Interviewer: A phenylalanine on one of the target's helices, close to an isoleucine, offers a hydrophobic patch in a site with many charged residues. The target is a HEAT repeat domain-containing protein from Paenibacillus, and the design is a 71-residue minibinder.

The target sequence is: MENGKYEEIQKYDKDFAIQELKLGDDKRIINALLGLALNEQDWMWVQDICIQFSNHSNYNVRGIAILCFGHLARIHGQLETEKVLPIVKKALNDTNDFVRGQANSALDDIQFFSK

The starting binder is: EKEKLKKELEKLLKEAQKDPDSILRLIAKSEYRKIQELIEKGFLKEALKDLEEMKKNMEIKKKNKEEEKKQ

How do they meet?

Designer: The binder's second and third helices lie across the target, with binder Ile27 on that patch, target Phe98 and Ile64. All structures and binding outcomes here are computational estimates, and none has been measured. Each variant is built on the best design so far, the template, and compared with it.

Interviewer: Does changing that binder residue, isoleucine 27 to valine, improve predicted binding?

Designer: No, it's roughly neutral, so the template stays. Valine still reaches target Ile64 and Phe98, although binder Ile23 loses contact with target Lys27. The patch seems to tolerate a branched side chain one carbon smaller.

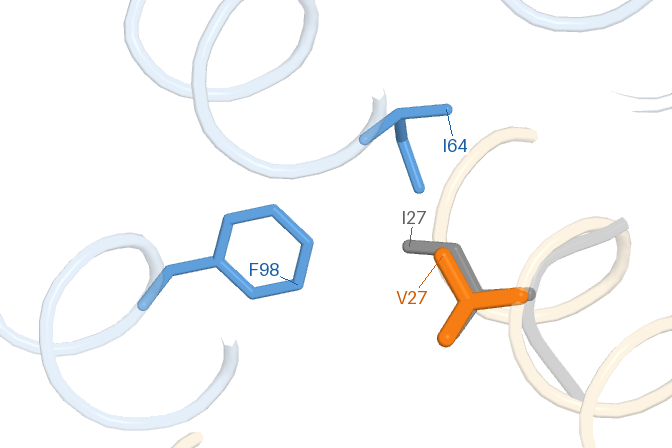
Isoleucine 27 to valine, with the old side chain gray, the new one orange, and target Ile64 and Phe98 blue. Each close-up shows one of several predicted models, with close polar atoms joined by dashes; a bond that most other predictions lack is treated as absent in the text.

Interviewer: Binder Phe43, in a loop, rests against target Phe112. Where does phenylalanine 43 to tyrosine land relative to the template?

Designer: Below it, in the prediction. The variant cannot be placed reliably on the target, so there are no contacts to explain why an added hydroxyl hurts.

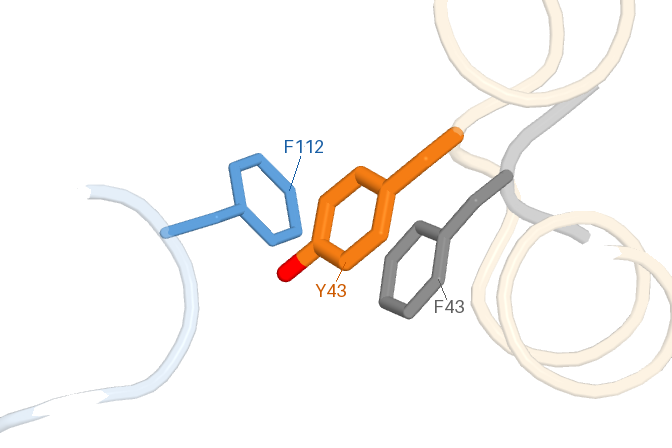
Phenylalanine 43 to tyrosine, beside target Phe112.

Interviewer: In the binder's third helix, Lys61 hydrogen-bonds to target Asn60. What consequence does lysine 61 to tyrosine have?

Designer: Predicted binding becomes much stronger, and this is the new template. Tyrosine lies against target Asn60 and Phe98, probably covering the hydrophobic patch better than a charged, flexible lysine can. Elsewhere, binder Leu26, Lys29 and Ser30 gain packing against target Glu7, Ile9 and His71 respectively, while binder Ile23 leaves target Asn60.

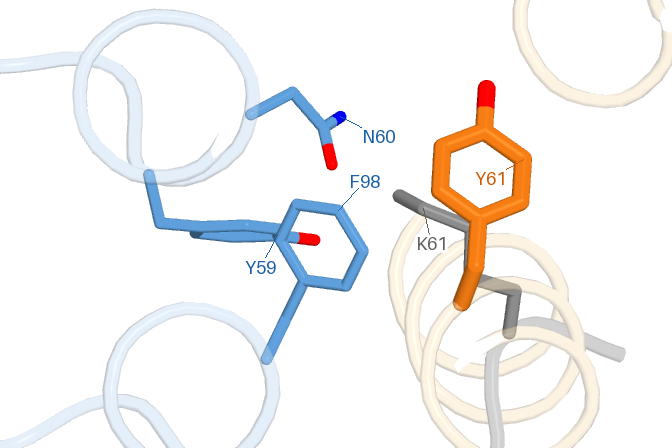
Lysine 61 to tyrosine, with target Tyr59, Asn60 and Phe98.

Interviewer: Further along, binder Asn64 touches target Tyr59 and hydrogen-bonds to target Asp97, while binder Glu68 hydrogen-bonds to that same tyrosine. Does asparagine 64 to isoleucine, with glutamate 68 to valine, improve binding?

Designer: No, predicted binding is far worse, with no dependable bound arrangement. Neither new side chain can form hydrogen bonds, which may be the cause, but their effects cannot be separated.

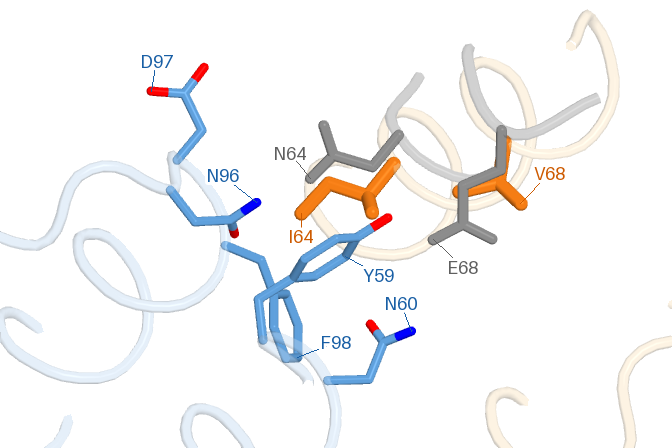
Asparagine 64 to isoleucine and glutamate 68 to valine, near target Tyr59, Asp97 and Phe98.

Interviewer: In the second helix, binder Ile23 contacts target Lys27 and Ile30, and binder Arg25 forms a salt bridge with target Glu7. Where does isoleucine 23 to alanine, with arginine 25 to alanine, land?

Designer: Below the template, as modelled. Ala23 only grazes target Ile30, and Ala25 has no lasting partner. Binder Asp21 gains a backbone hydrogen bond to target Lys27, but binder Ser22 loses its bond to that lysine, and binder Leu26 leaves target Glu7. Lost packing, lost charge pairing or both could be responsible.

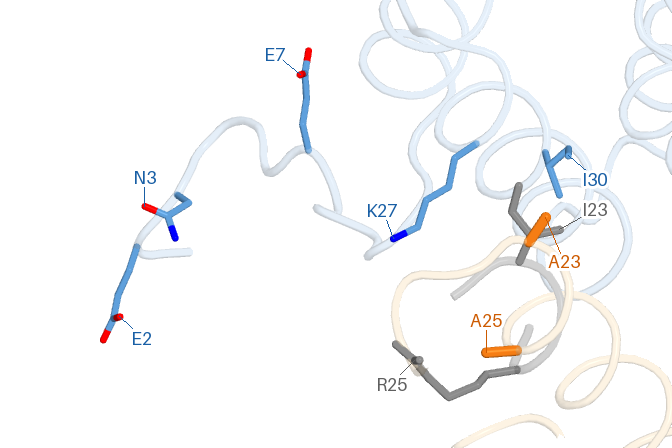
Isoleucine 23 and arginine 25 to alanine, near target Glu7, Lys27 and Ile30.

Interviewer: With Tyr61 in the template, binder Phe43 still meets target Phe112. What does phenylalanine 43 to tyrosine do in this setting?

Designer: Computed binding again becomes weaker. The ring keeps its contact with Phe112, but binder Arg25 loses its salt bridge to target Glu7, and binder Leu26 and Lys29 come away from target Glu7 and Ile9. Accommodating the hydroxyl may shift the binder enough to loosen these distant contacts.

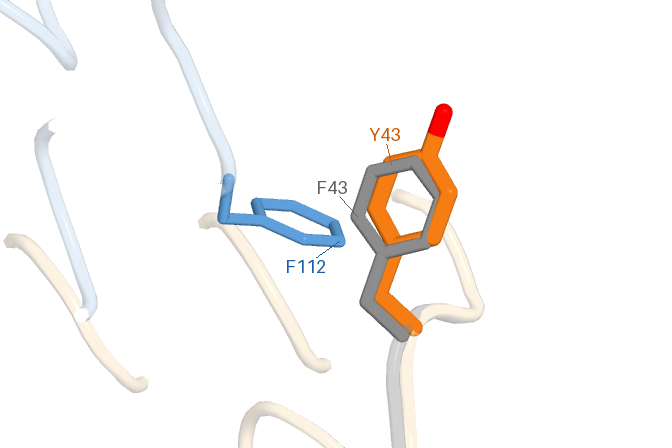
Phenylalanine 43 to tyrosine, shown with target Phe112.

Interviewer: Binder Leu26, in the second helix, sits against target Glu7 and Asn31. Does leucine 26 to tyrosine improve binding?

Designer: No, it is predicted to make binding far worse. Tyrosine keeps target Asn31 and trades Glu7 for Leu34. Binder Arg25 loses its salt bridge, and binder Lys29 loses target Ile9. The ring may be too bulky to fit without displacing its neighbours.

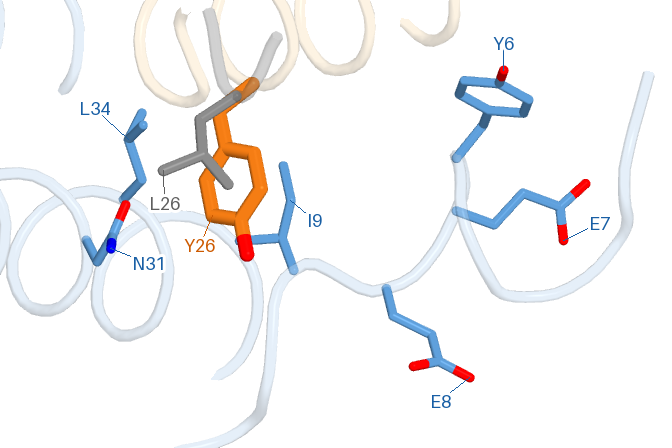
Leucine 26 to tyrosine, among target Glu7, Ile9, Asn31 and Leu34.

Interviewer: On the same helix, binder Ser22 and Ser30 touch and hydrogen-bond to target Lys27 and His71 respectively. Where does serine 22 to proline, with serine 30 to glycine, land?

Designer: Far below the template, with no trustworthy placement predicted. Both hydroxyls disappear, and both proline and glycine can destabilise a helix. This variant alone cannot tell us which substitution matters.

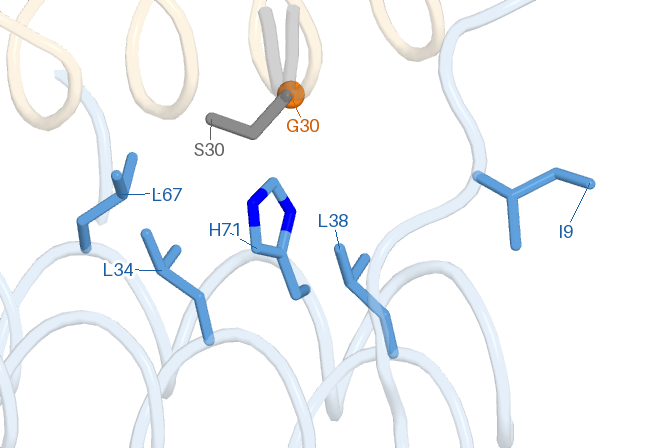
Serine 30 to glycine, near target Leu34, Leu67 and His71.

Interviewer: Binder Glu66, in the third helix, has no consistent contact with the target. What follows from glutamate 66 to alanine?

Designer: Expected binding is essentially unchanged, and the template keeps glutamate. Alanine finds no partner either, so the position probably lies outside the interface.

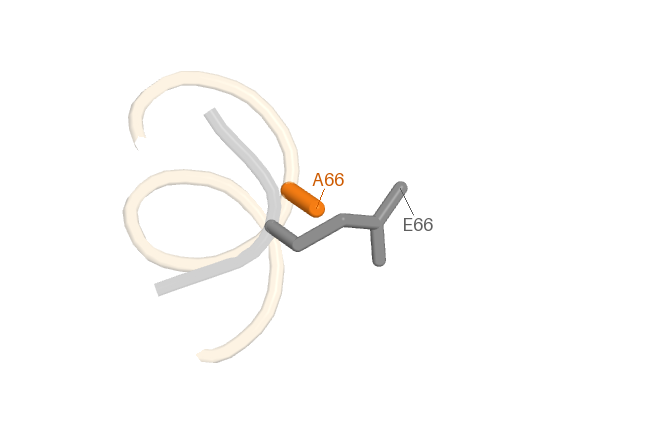
Glutamate 66 to alanine, with no target residue close enough to draw.

Interviewer: Binder Leu38, in the second helix, contacts target Phe113, and binder Glu68 hydrogen-bonds to target Tyr59. Does leucine 38 to isoleucine, with glutamate 68 to glutamine, improve binding?

Designer: Yes, the prediction improves, and both enter the template. Each new residue keeps its predecessor's contact. Binder Lys49 gains packing against target Asp108, while binder Ser30 loses packing against target His71. Isoleucine's branching might fit better, or removing a charge might help, but the contacts do not settle it.

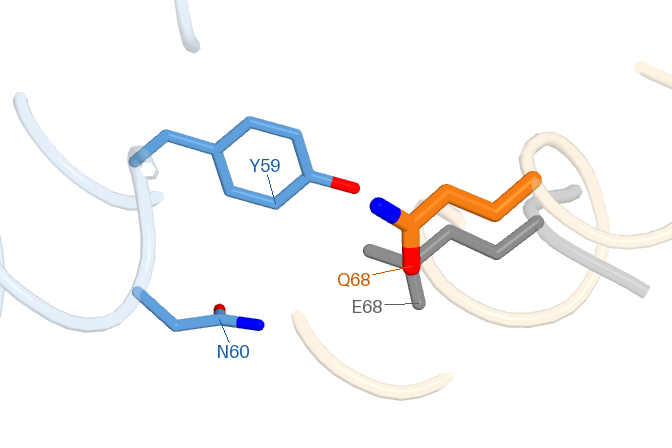
Glutamate 68 to glutamine, with target Tyr59 and Asn60.

Interviewer: Binder Glu37, in the second helix, lies against target Arg74 and forms a salt bridge with it. Where does glutamate 37 to aspartate land?

Designer: Above the template in predicted binding, so it is carried forward. Aspartate keeps both interactions, and binder Ile38 now reaches Arg74 too. Binder Arg33 gains hydrogen bonds to target Asn39 and the backbone of target Ile9. Binder Glu46 moves away from the like charge of target Asp109, although some packing against target Ser105 and Asp108 goes. The shorter acid plausibly lets the second helix settle closer.

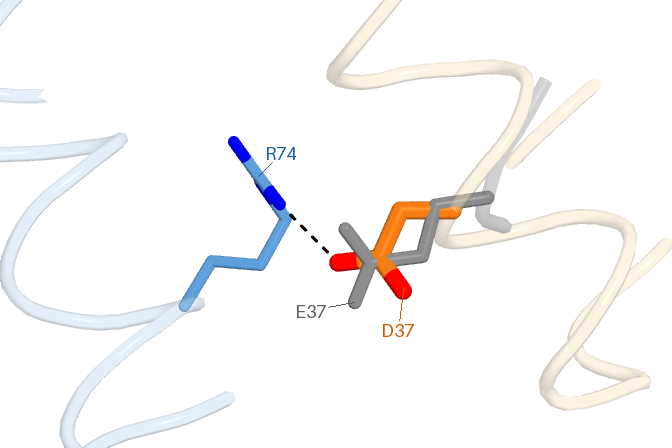
Glutamate 37 to aspartate, beside target Arg74.

Interviewer: Binder Tyr61 rests on target Asn60 and Phe98. What is the effect of tyrosine 61 to asparagine?

Designer: Modelled binding becomes weaker, so tyrosine stays. Asparagine makes no persistent contact, and binder Glu53 and Asn57 lose their holds on target Ser105 and Gly101. New contacts from binder Ile23 to target Asn60 and binder Lys34 to target Ser105 evidently do not compensate. As with lysine, the likely shortcoming is the lack of a broad surface against Phe98.

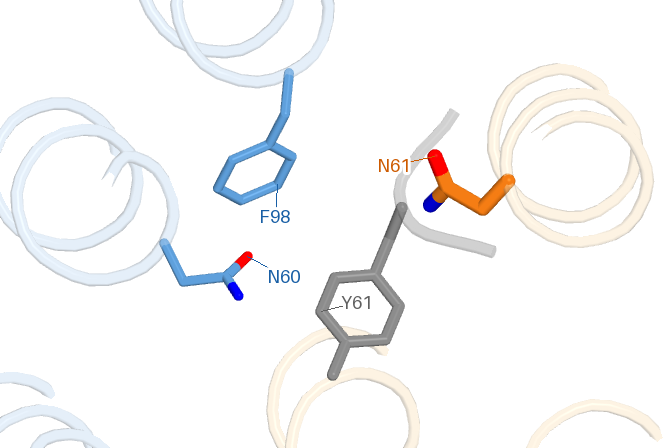
Tyrosine 61 to asparagine, with target Asn60 and Phe98.

Interviewer: Gln17, in the binder's first helix, just brushes target Glu7. Does glutamine 17 to glutamate improve binding?

Designer: No, it's predicted to be roughly neutral and is not kept. Glutamate has no regular contact with the target, and the original one was probably too marginal to matter.

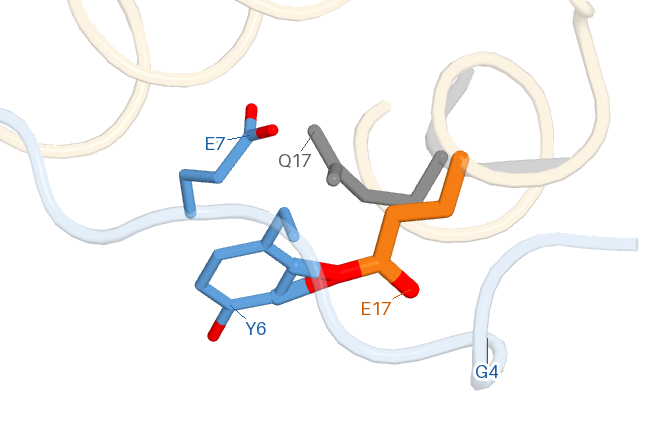
Glutamine 17 to glutamate, near target Gly4, Tyr6 and Glu7.

Interviewer: Binder Glu46, in the third helix, leans on target Phe112. Where does glutamate 46 to arginine land?

Designer: On par in the prediction, so the template is unchanged. Arginine keeps target Phe112, touches Asp108 and forms a salt bridge with Asp109, while binder Asn57 loses target Gly101. The charge suits this acidic patch, but the cost of ordering a long side chain and displacing water may cancel the benefit.

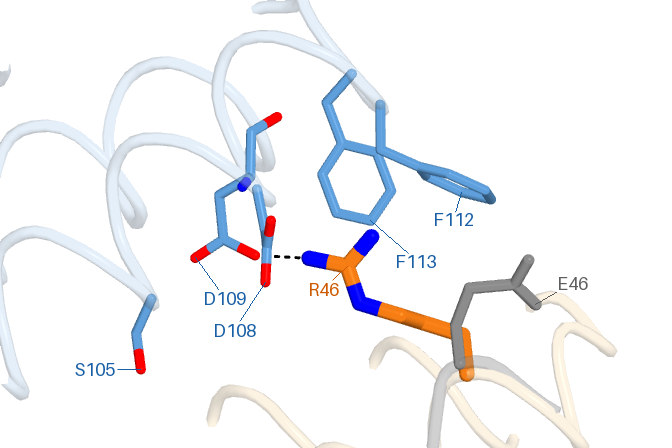
Glutamate 46 to arginine, near target Asp108, Asp109 and Phe112.

Interviewer: Binder Ser22 now only skims target Tyr6 and Lys27. What consequence does serine 22 to proline have alone?

Designer: Practically none for computed binding, and serine stays. Proline sits against target Lys27 and is probably tolerated because it falls at the start of the helix. That casts suspicion on serine 30 to glycine in the earlier pair, although the template has since changed.

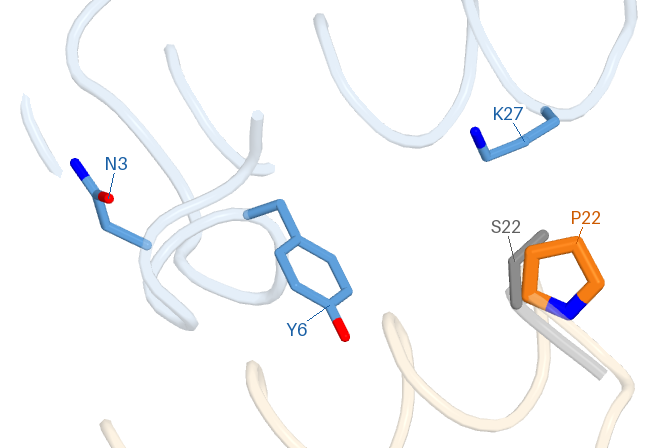
Serine 22 to proline, with target Asn3, Tyr6 and Lys27.

Interviewer: Binder Ile38 contacts target Arg74 and Phe113. Does isoleucine 38 to valine improve binding?

Designer: No, the prediction is about level, and isoleucine remains. Valine scarcely reaches either residue, but binder Gln17 gains contacts with target Tyr6 and the Glu7 backbone, and binder Leu26 meets target Lys27. Those gains may offset the looser packing.

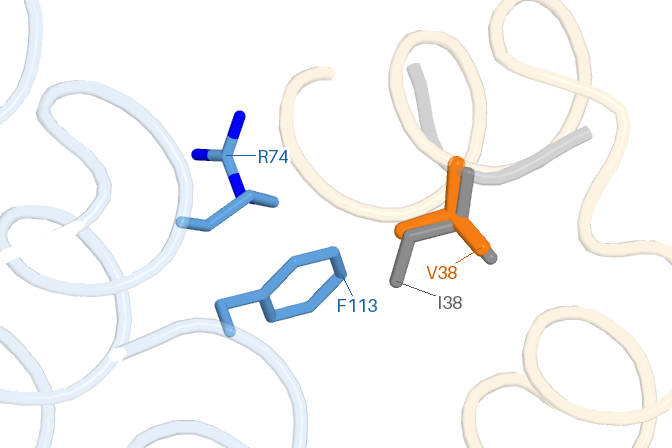
Isoleucine 38 to valine, beside target Arg74 and Phe113.

Interviewer: Binder Gln68 hydrogen-bonds to target Tyr59. Where does the reversal, glutamine 68 to glutamate, land?

Designer: Level with the template, as computed, so glutamine stays. Glutamate makes the same hydrogen bond, and charge seems to matter little here. This suggests that leucine 38 to isoleucine supplies the earlier paired gain, though the evidence comes from a later template.

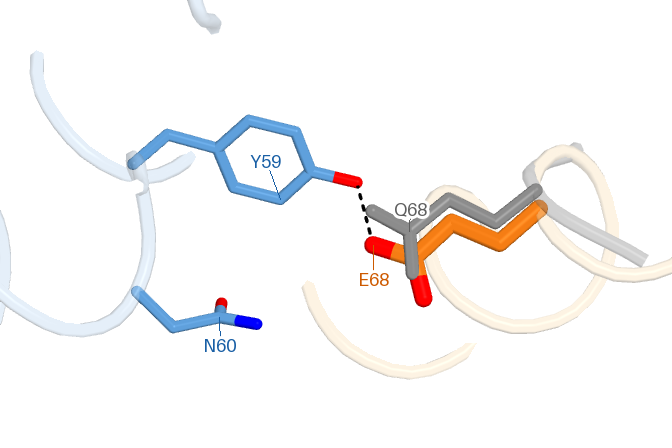
Glutamine 68 to glutamate, with target Tyr59 and Asn60.

Interviewer: Which design comes out best overall?

Designer: The one combining lysine 61 to tyrosine, leucine 38 to isoleucine, glutamate 68 to glutamine and glutamate 37 to aspartate. Its predicted binding is far better than the starting design's, and its interface is modelled with confidence.

Its sequence is: EKEKLKKELEKLLKEAQKDPDSILRLIAKSEYRKIQDIIEKGFLKEALKDLEEMKKNMEIYKKNKEEQKKQ

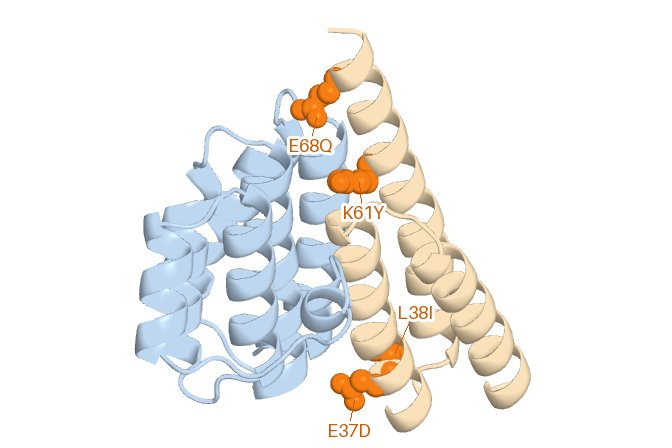
The whole final complex, with the target pale blue, the binder pale orange and the side chains that differ from the start as orange spheres.

Interviewer: What does this target want from a binder?

Designer: The predictions favor covering its exposed phenylalanines. Binder position 61 is the clearest case, where tyrosine against target Phe98 does better than lysine or asparagine. Isoleucine or valine at binder position 27 serves the same patch. At target Phe112 and Phe113, the favored partners are phenylalanine at binder position 43 and isoleucine or valine at 38.

Around those patches, they favor well-matched polar groups: binder Asp37 over glutamate against target Arg74, and glutamine or glutamate at binder position 68 for target Tyr59. Binder Ile23, Arg25, Ser30 and Asn64 look worth keeping, although that rests on paired substitutions.

They disfavor tyrosine at binder positions 26 and 43, trimming 23 and 25 together, making 64 and 68 both hydrophobic, and probably glycine at 30. An extra salt bridge from position 46 brings no predicted gain, so a new contact should be judged along with what happens across the rest of the interface.